The binder covers a surface formed by several strands, the side of a nearby helix and a few loops, where hydrophobic side chains lie among arginines. This surface belongs to the target, a 4'-phosphopantetheinyl transferase superfamily protein from Janibacter limosus.

Target sequence: MAPASLERPWRPRHTGAARGIDCEPARPLPTELIGAILTARERFTVAQLRESEERPWERIIFSAKESLFKTWFPLRRTRLGFDEAEVALQPDGTFQAEILVLDTGPHPRTVFGRWRIDRGLIVTGLALPAP

Starting minibinder, 71 residues: MVDLRDLLDFAVRFFKKNGFGDKSVDRLFINVPSDGDDELDEEEVKKIIKKYFPNVKYVKIEPDFFEVEVP

This is the structural model for those sequences.
């Protein structure tokens, strides 16, 4: 360990752990936004989920991506686009998010989260661990 | 109709129950979108958060999210 840490008083804000939570009304995502927000694979997965249960699956994916963006920006100080994240929902209230940019720095490429619908509300949340 | 206070309560409760490992949290970013006519102020947010985190130190309202420090 070097005492040189006192020679660099400025510390990057993005070195700490972050948690992101998004909460939304459980309404359908506007159809015109689906192509901009969901990847082709996500749209395919939603079709399969809808065969089993009617839920606003596209909006749950949107909410999951918002949770990721809220944790990513404070740590990396860069934007992720909707096409730079891919969410796989499971019916049991879990999801995985893949971060698709080439350089994730010290962060894992796959992060895990949870989703829930209760009383007409969608909640998603995840954690982006610190290195 | 979605009441913003109920929406926030649900989000904070969900976070507590699913604490994602129950480790200390450096920062919490909460997004509770408004549907137009309803707004939350800092006192309302603090009251709801204190229900689940009695030792909350501060709350900051930002566009599209709330920032909360929890001990």
């Amino acid at each position: 360990m070097a005492p040189a840490s006192l020679e660099r008083p400025w510390r990057p804000r993005h070195t700490g752990a972050a948690r992101g939570i998004d909460c939304e009304p459980a309404r359908p995502l506007p159809t015109e936004l689906i192509g901009a927000i969901l990847t082709a694979r996500e749209r395919f997965t939603v079709a399969q989920l809808r065969e089993s249960e009617e839920r606003p699956w596209e909006r749950i994916i949107f909410s999951a991506k918002e949770s990721l963006f809220k944790t990513w920006f404070p740590l990396r100080r860069t934007r992720l686009g909707f096409d730079e994240a891919e969410v796989a929902l499971q019916p049991d209230g879990t999801f995985q998010a893949e971060i698709l940019v080439l350089d994730t720095g010290p962060h894992p490429r796959t992060v895990f989260g949870r989703w829930r619908i209760d009383r007409g509300l969608i909640v998603t949340g995840l954690a982006l661990p610190a290195p | 109709m979605v009441d913003l206070r109920d929406l926030l309560d649900f989000a904070v409760r969900f976070f507590k129950k699913n604490g994602f490992g129950d480790k200390s949290v450096d920062r919490l970013f909460i997004n509770v979108p408004s549907d137009g006519d309803d707004e939350l102020d800092e006192e309302e947010v603090k009251k709801i958060i204190k229900k689940y985190f009695p030792n909350v130190k501060y709350v900051k309202i930002e566009p599209d999210f709330f920032e909360v420090e929890v001990p």

Every verdict on binding comes from a computed assessment of the interface, and the structures too are predicted, not measured. Each mutant is made from the best design so far, called the template, and is compared with it. All substitutions are in the binder.

Does p.Phe14Lys weaken or strengthen the binder's predicted grip on the target? It weakens it. An aromatic ring in the binder's first helix gives way to a flexible, positively charged chain. Neither the starting design nor the mutant can be placed reliably on the target, so no contact explains the loss. Phe14 stays.

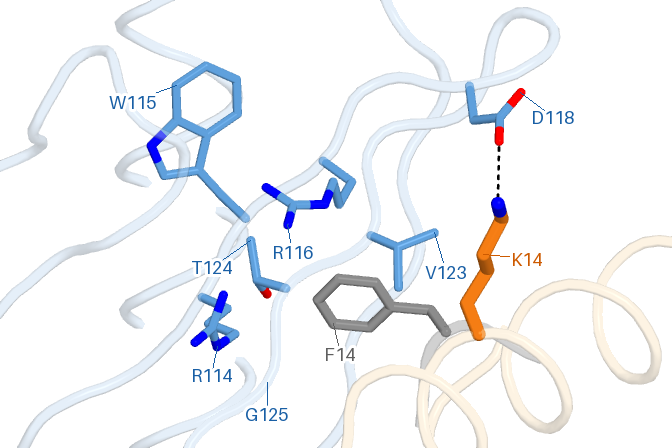
Close-up of p.Phe14Lys, with the old side chain in gray, the new one in orange, and target residues including Arg114, Arg116 and Val123 in blue. Each close-up shows one of several predicted models, with close polar atoms joined by dashes; some don't hold up in repeat predictions, and the text doesn't count them.

Is the p.Asn31Val mutant a weaker or stronger partner for the target? Apparently neither, by prediction. Position 31 lies in the binder's first strand, and valine generally suits strands, but the binder's placement remains uncertain with either residue. The template keeps Asn31.

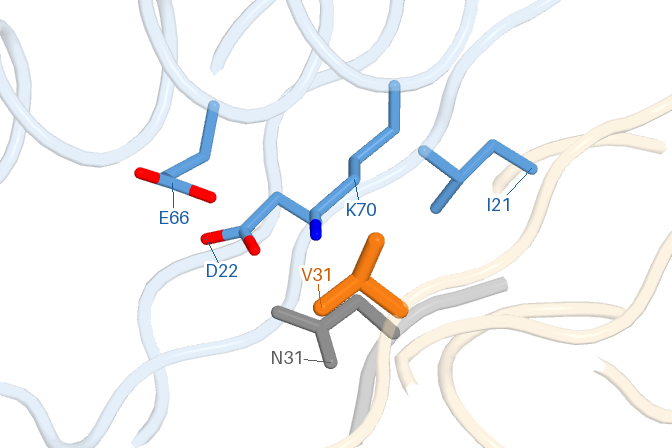
The p.Asn31Val substitution beside target Ile21, Asp22, Glu66 and Lys70.

If the p.Val2Ser mutant were made, would it lose grip on the target? No, its grip is expected to stay about the same. This loop residue near the binder's amino terminus becomes smaller and polar. There are no dependable contacts to compare, and the substitution is dropped.

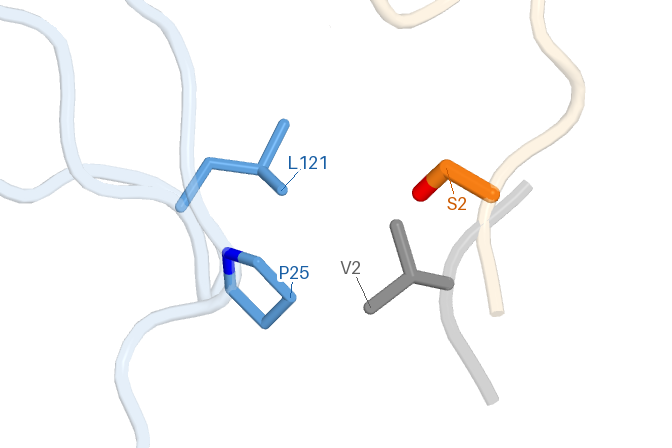
The p.Val2Ser substitution with target Pro25 and Leu121.

What is the net effect on binding when the template is altered to give p.Val2Phe/p.Phe15Ala? A net gain is predicted. The binder, previously of uncertain position, now settles on the target. Its loop residue Phe2 rests against target Gly120 and Leu121, while its helical Ala15 contacts target Ile21 and makes a backbone hydrogen bond to target Arg19.

The new ring may supply a hydrophobic anchor, and removing the old one may let the helix approach the target's strands. Because the substitutions arrive together, neither can take the credit alone. Both enter the template.

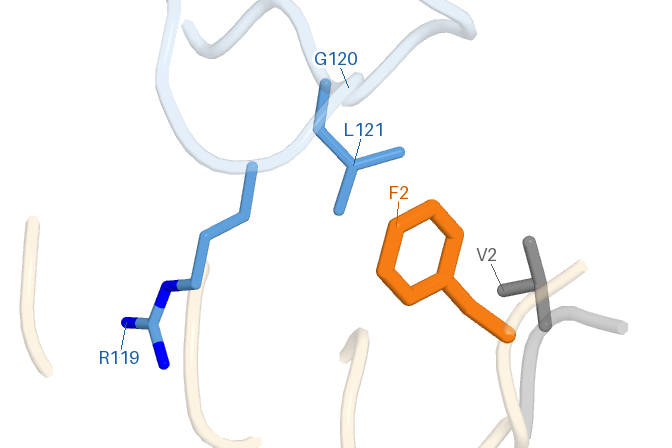
The p.Val2Phe substitution near target Arg119, Gly120 and Leu121, with the earlier binder overlaid on the mutant's pose.

Does p.Gly21Gln/p.Ile30Leu make the association less stable? Yes, the modelled association is less stable. In the template, the binder's loop residue Gly21 grazes target Arg19, and its strand residue Ile30 lies against target Ile21. The mutant has no reliable placement. The loop may need glycine's flexibility, or the strand may prefer the beta-branched isoleucine, but the two effects cannot be separated. Neither substitution is kept.

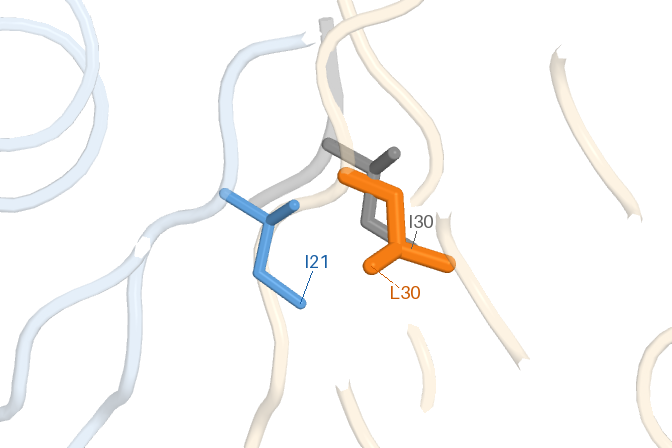
The p.Ile30Leu substitution next to target Ile21.

Does binding rise after p.Ala11Val? No, predicted binding falls. Ala11, in the binder's first helix, lightly brushes target Ile21 and Val123, whereas with valine the arrangement of the complex becomes uncertain. A light contact need not mean spare room: the branched side chain may crowd this spot, and it also suits a helix less well. Ala11 remains.

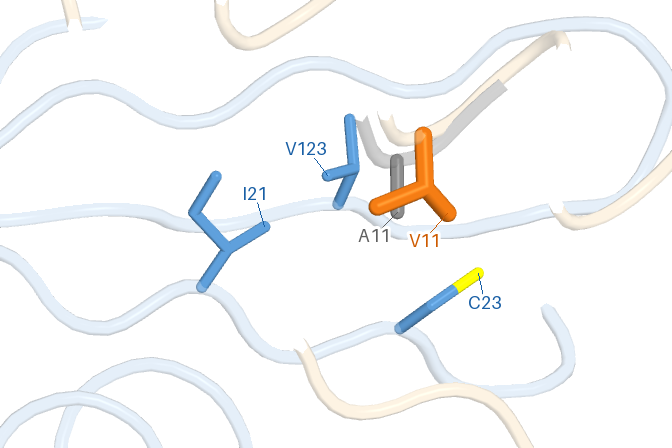
The p.Ala11Val substitution among target Ile21, Cys23 and Val123.

Does p.Asn18Tyr weaken or strengthen the binder's grip? Neither, the computed grip is essentially unchanged. The binder's loop residue Asn18 touches target Arg114 and hydrogen-bonds to it. Tyrosine reaches both Arg114 and Arg116 of the target, but its hydrogen bond goes to Arg116. Trading one bond for another seems to bring little advantage, and the template retains Asn18.

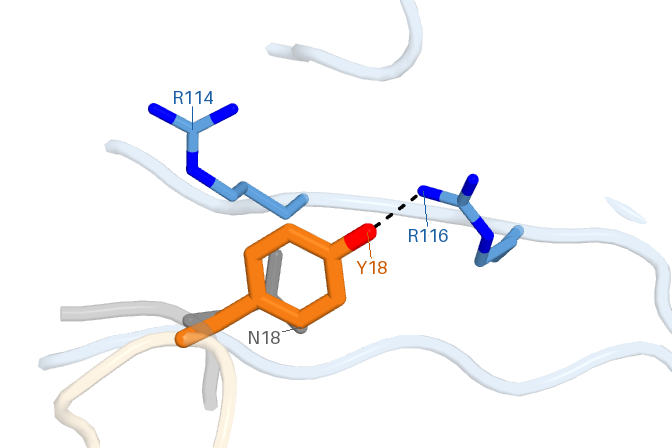
The p.Asn18Tyr substitution with target Arg114 and Arg116.

Is the p.Phe29Asp mutant a weaker or stronger partner for the target? Weaker, the prediction suggests. Phe29, in the binder's first strand, pairs its backbone with that of target Arg19 and Ile21, while its ring leans on Lys70, Thr71 and Pro74 of the target's helix. With aspartate, the binder cannot be positioned dependably. A short, charged group probably cannot replace the ring's broad nonpolar surface, even with a lysine nearby. Phe29 is kept.

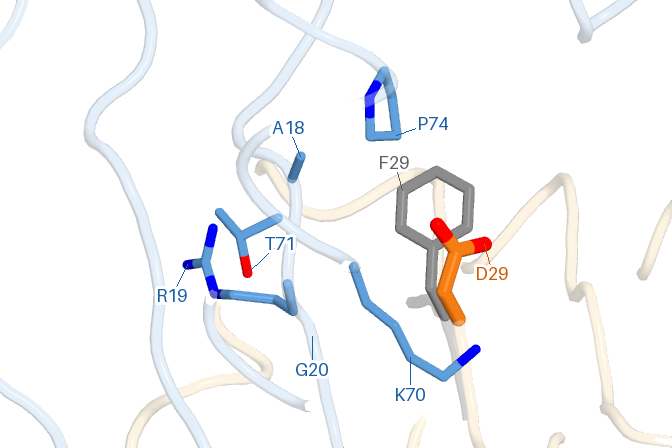
The p.Phe29Asp substitution near target Arg19, Lys70, Thr71 and Pro74.

If the p.Phe29Glu mutant were made, would it lose grip on the target? Yes, its grip is expected to loosen greatly. The strand pairing and helix contacts of binder Phe29 again give way to an uncertain placement. Glutamate reaches farther than aspartate, so short length alone is unlikely to be the trouble. More probably, both acids lack the ring's packing and are costly to withdraw from water. The template is unchanged.

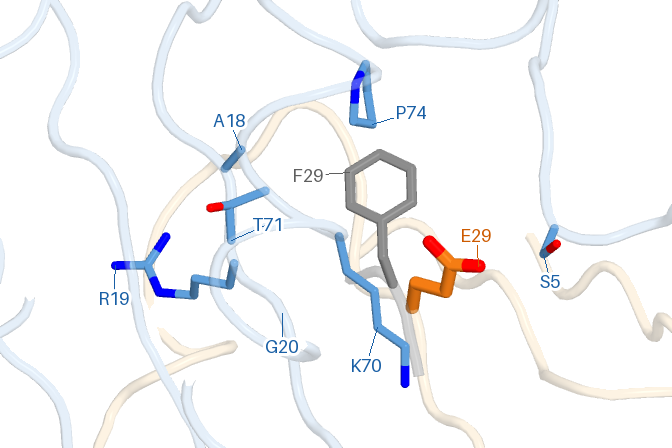
The p.Phe29Glu substitution amid target Ala18, Arg19, Lys70, Thr71 and Pro74.

What is the net effect on binding of p.Arg27Met/p.Phe29Glu? A net loss is predicted. In the template, both strand residues form backbone hydrogen bonds with target Arg19, but the mutant has no trustworthy arrangement. The loss is milder than with p.Phe29Glu alone, so methionine may compensate in part, perhaps by removing a positive charge near the target's arginines. No contacts confirm this, and both substitutions are discarded.

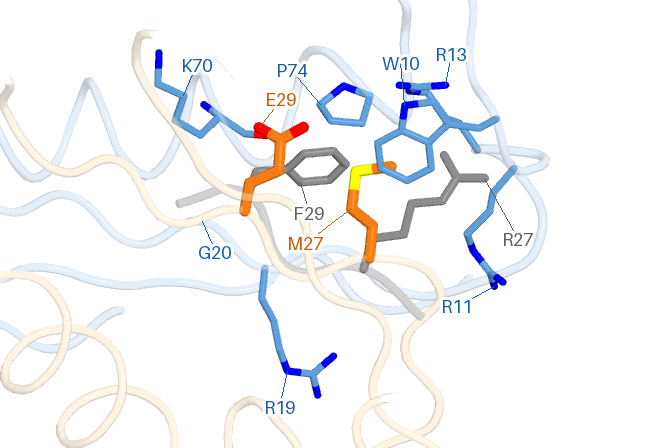
The p.Arg27Met/p.Phe29Glu substitutions with target Arg11, Arg13, Arg19, Lys70 and Pro74.

Does p.Phe14Pro/p.Asn18Gln make the association less stable? Yes, it is predicted to be far less stable. Binder Phe14 lies across target Ile21, Arg114, Arg116, Val123 and Thr124, and binder Asn18 hydrogen-bonds to target Arg114. The mutant cannot be located with confidence. Proline removes the ring and tends to break helices, making it the likelier cause, although the longer amide at position 18 may contribute. Neither is carried forward.

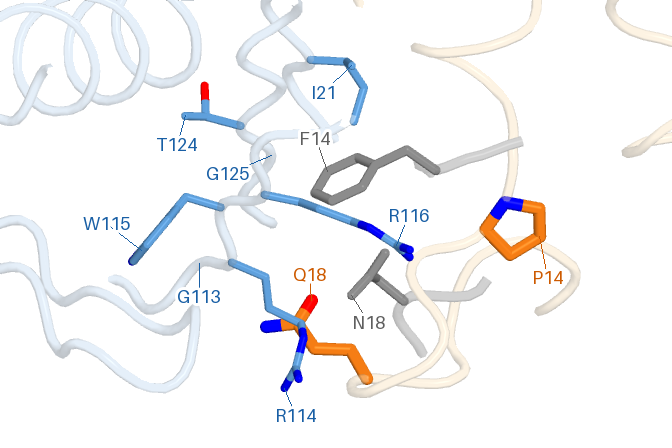
The p.Phe14Pro/p.Asn18Gln mutant overlaid on the template's pose, near target Ile21, Arg114, Arg116 and Thr124.

Does binding rise after p.Leu28Met? Yes, computed binding rises. Leu28, in the binder's first strand, contacts target Arg19, and methionine keeps that contact while also reaching target Ile21. Its longer, unbranched chain can presumably bend toward hydrophobic surface that leucine misses. Met28 joins the template.

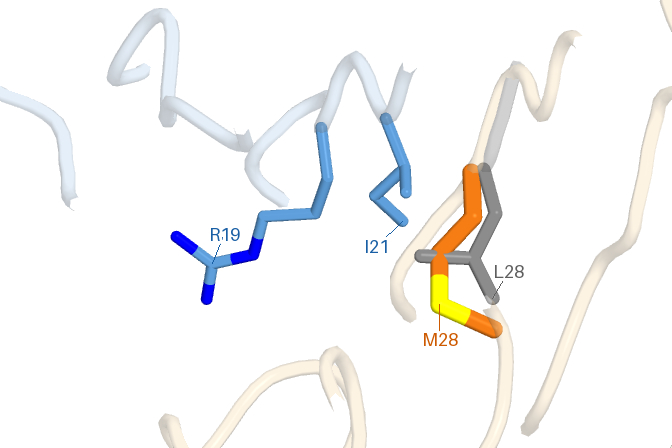
The p.Leu28Met substitution beside target Arg19 and Ile21.

Does p.Pro33Ser weaken or strengthen the binder's grip? It strengthens the predicted grip. Pro33, in the binder's first strand, sits against target Cys23, whereas serine forms a backbone-to-backbone hydrogen bond with it. Proline has no amide hydrogen to donate, so replacing it plausibly lets the strand pairing extend, and the benefit may owe little to serine's hydroxyl.

Elsewhere, binder Phe2 gains a contact with target Pro25, binder Leu7 meets target Cys23, and binder Asp35 forms a salt bridge with target Arg27, while binder Phe29 loses touch with target Lys70. Ser33 is adopted into the template.

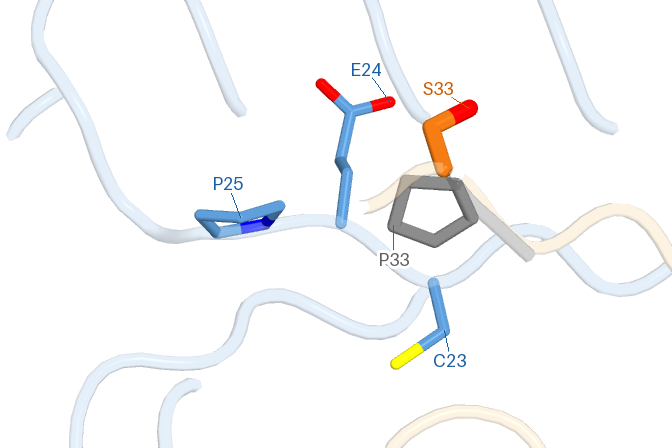
The p.Pro33Ser substitution alongside target Cys23, Glu24 and Pro25.

Is the p.Gly36Ile mutant a weaker or stronger partner for the target? Weaker, it appears from the prediction. The binder's loop residue Gly36 has no lasting contact with the target, and isoleucine only skims target Pro25. Binder Phe14 also gains a contact with target Gly125, and binder Ser33 a hydrogen bond to target Glu24, so the contacts do not explain the loss. The loop may need a backbone shape that glycine adopts more easily. Gly36 stays.

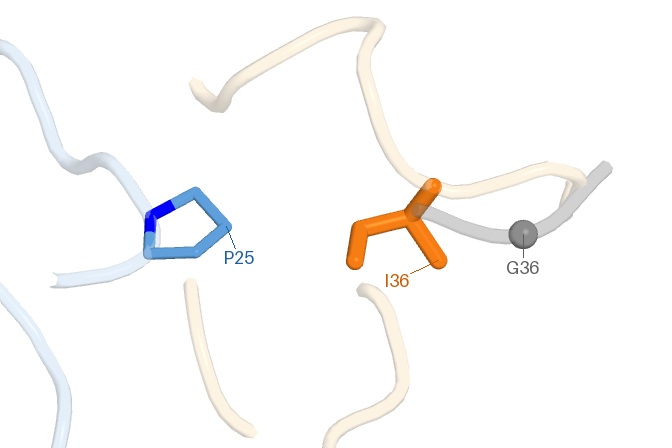
The p.Gly36Ile substitution near target Pro25.

If the p.Arg13Glu mutant were made, would it lose grip on the target? No, its modelled grip stays about the same. Arg13, in the binder's first helix, sits close to the like-charged target Arg119, and glutamate turns that encounter into a salt bridge. The exchange looks attractive, but water may screen these charges enough that neither arrangement matters much. The template keeps Arg13.

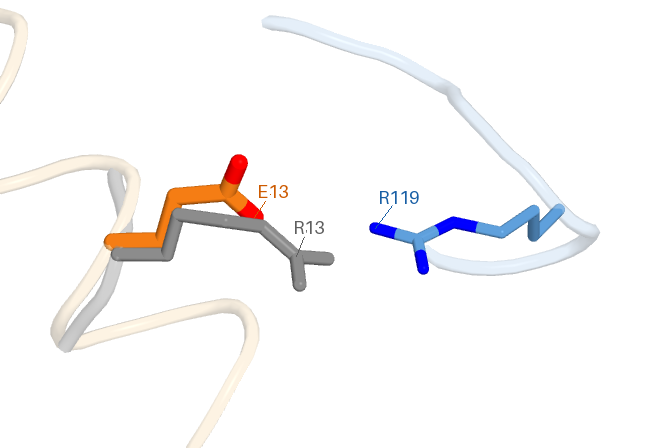
The p.Arg13Glu substitution with target Arg119.

What is the net effect on binding when the template receives p.Val32Tyr? A large net loss is predicted. Val32, in the binder's first strand, makes only glancing contact with target Cys23, and tyrosine meets it more fully. Binder Ala15 gains a backbone hydrogen bond to target Arg19, binder Phe20 a contact with target Arg114, and binder Asp26 a hydrogen bond to the backbone of target Thr15.

However, binder Phe2, Leu7 and Met28 lose their contacts with target Pro25, Cys23 and Ile21, respectively, all of which accompanied earlier gains. The bulky ring may shift the binder out of a better fit. Val32 is retained.

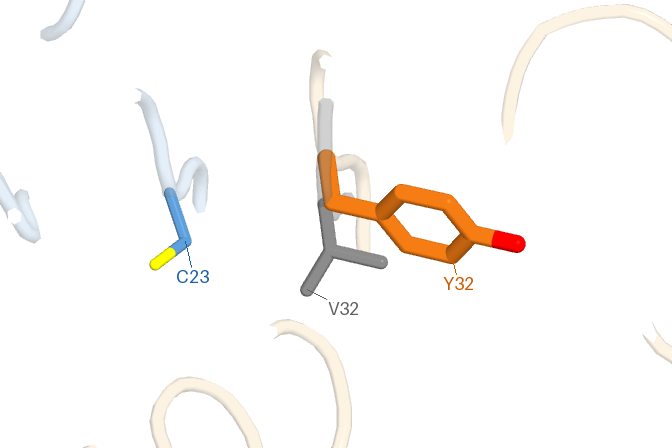
The p.Val32Tyr substitution next to target Cys23.

The best design overall is p.Val2Phe/p.Phe15Ala/p.Leu28Met/p.Pro33Ser. It is predicted to bind far better than the starting design, and its interface is modelled with confidence.

Final sequence: MFDLRDLLDFAVRFAKKNGFGDKSVDRMFINVSSDGDDELDEEEVKKIIKKYFPNVKYVKIEPDFFEVEVP

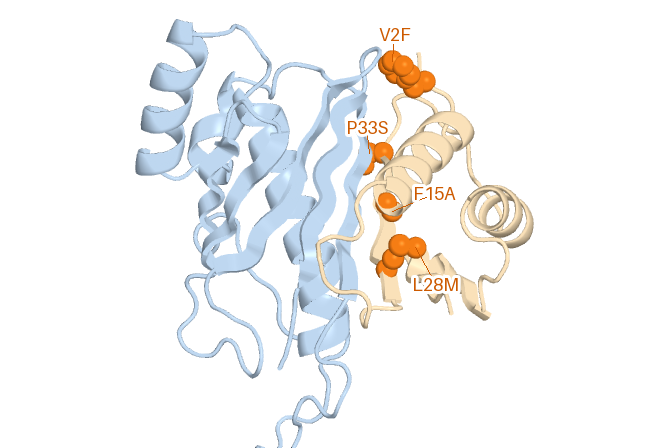
The whole final complex, with the target in pale blue, the binder in pale orange and the side chains that differ from the start as orange spheres.

Against this target, the predictions favor a binder strand that pairs with the backbone of target Arg19, Ile21 and Cys23. Binder Arg27, Phe29, Asn31 and Ser33 supply those hydrogen bonds, with serine preferred to proline at position 33. On the same strand, the predictions favor a flexible hydrophobic chain at position 28, reaching target Ile21, and an aromatic ring at 29, against target Thr71, Pro74 and Leu75.

Beside this strand, the favored design presents a hydrophobic face. Binder Phe2, Leu7 and Phe10 gather around target Leu121, binder Phe14 spans target Arg114, Arg116 and Val123, and small alanines occupy binder positions 11 and 15, although Phe2 and Ala15 are supported only as a pair.

The predictions disfavor acids at binder position 29, lysine and probably proline at 14, and added bulk such as valine at 11, tyrosine at 32 or isoleucine at 36. A new salt bridge from position 13 or a redirected hydrogen bond from 18 changes little, so backbone pairing and well-fitted nonpolar side chains appear to matter most for predicted binding.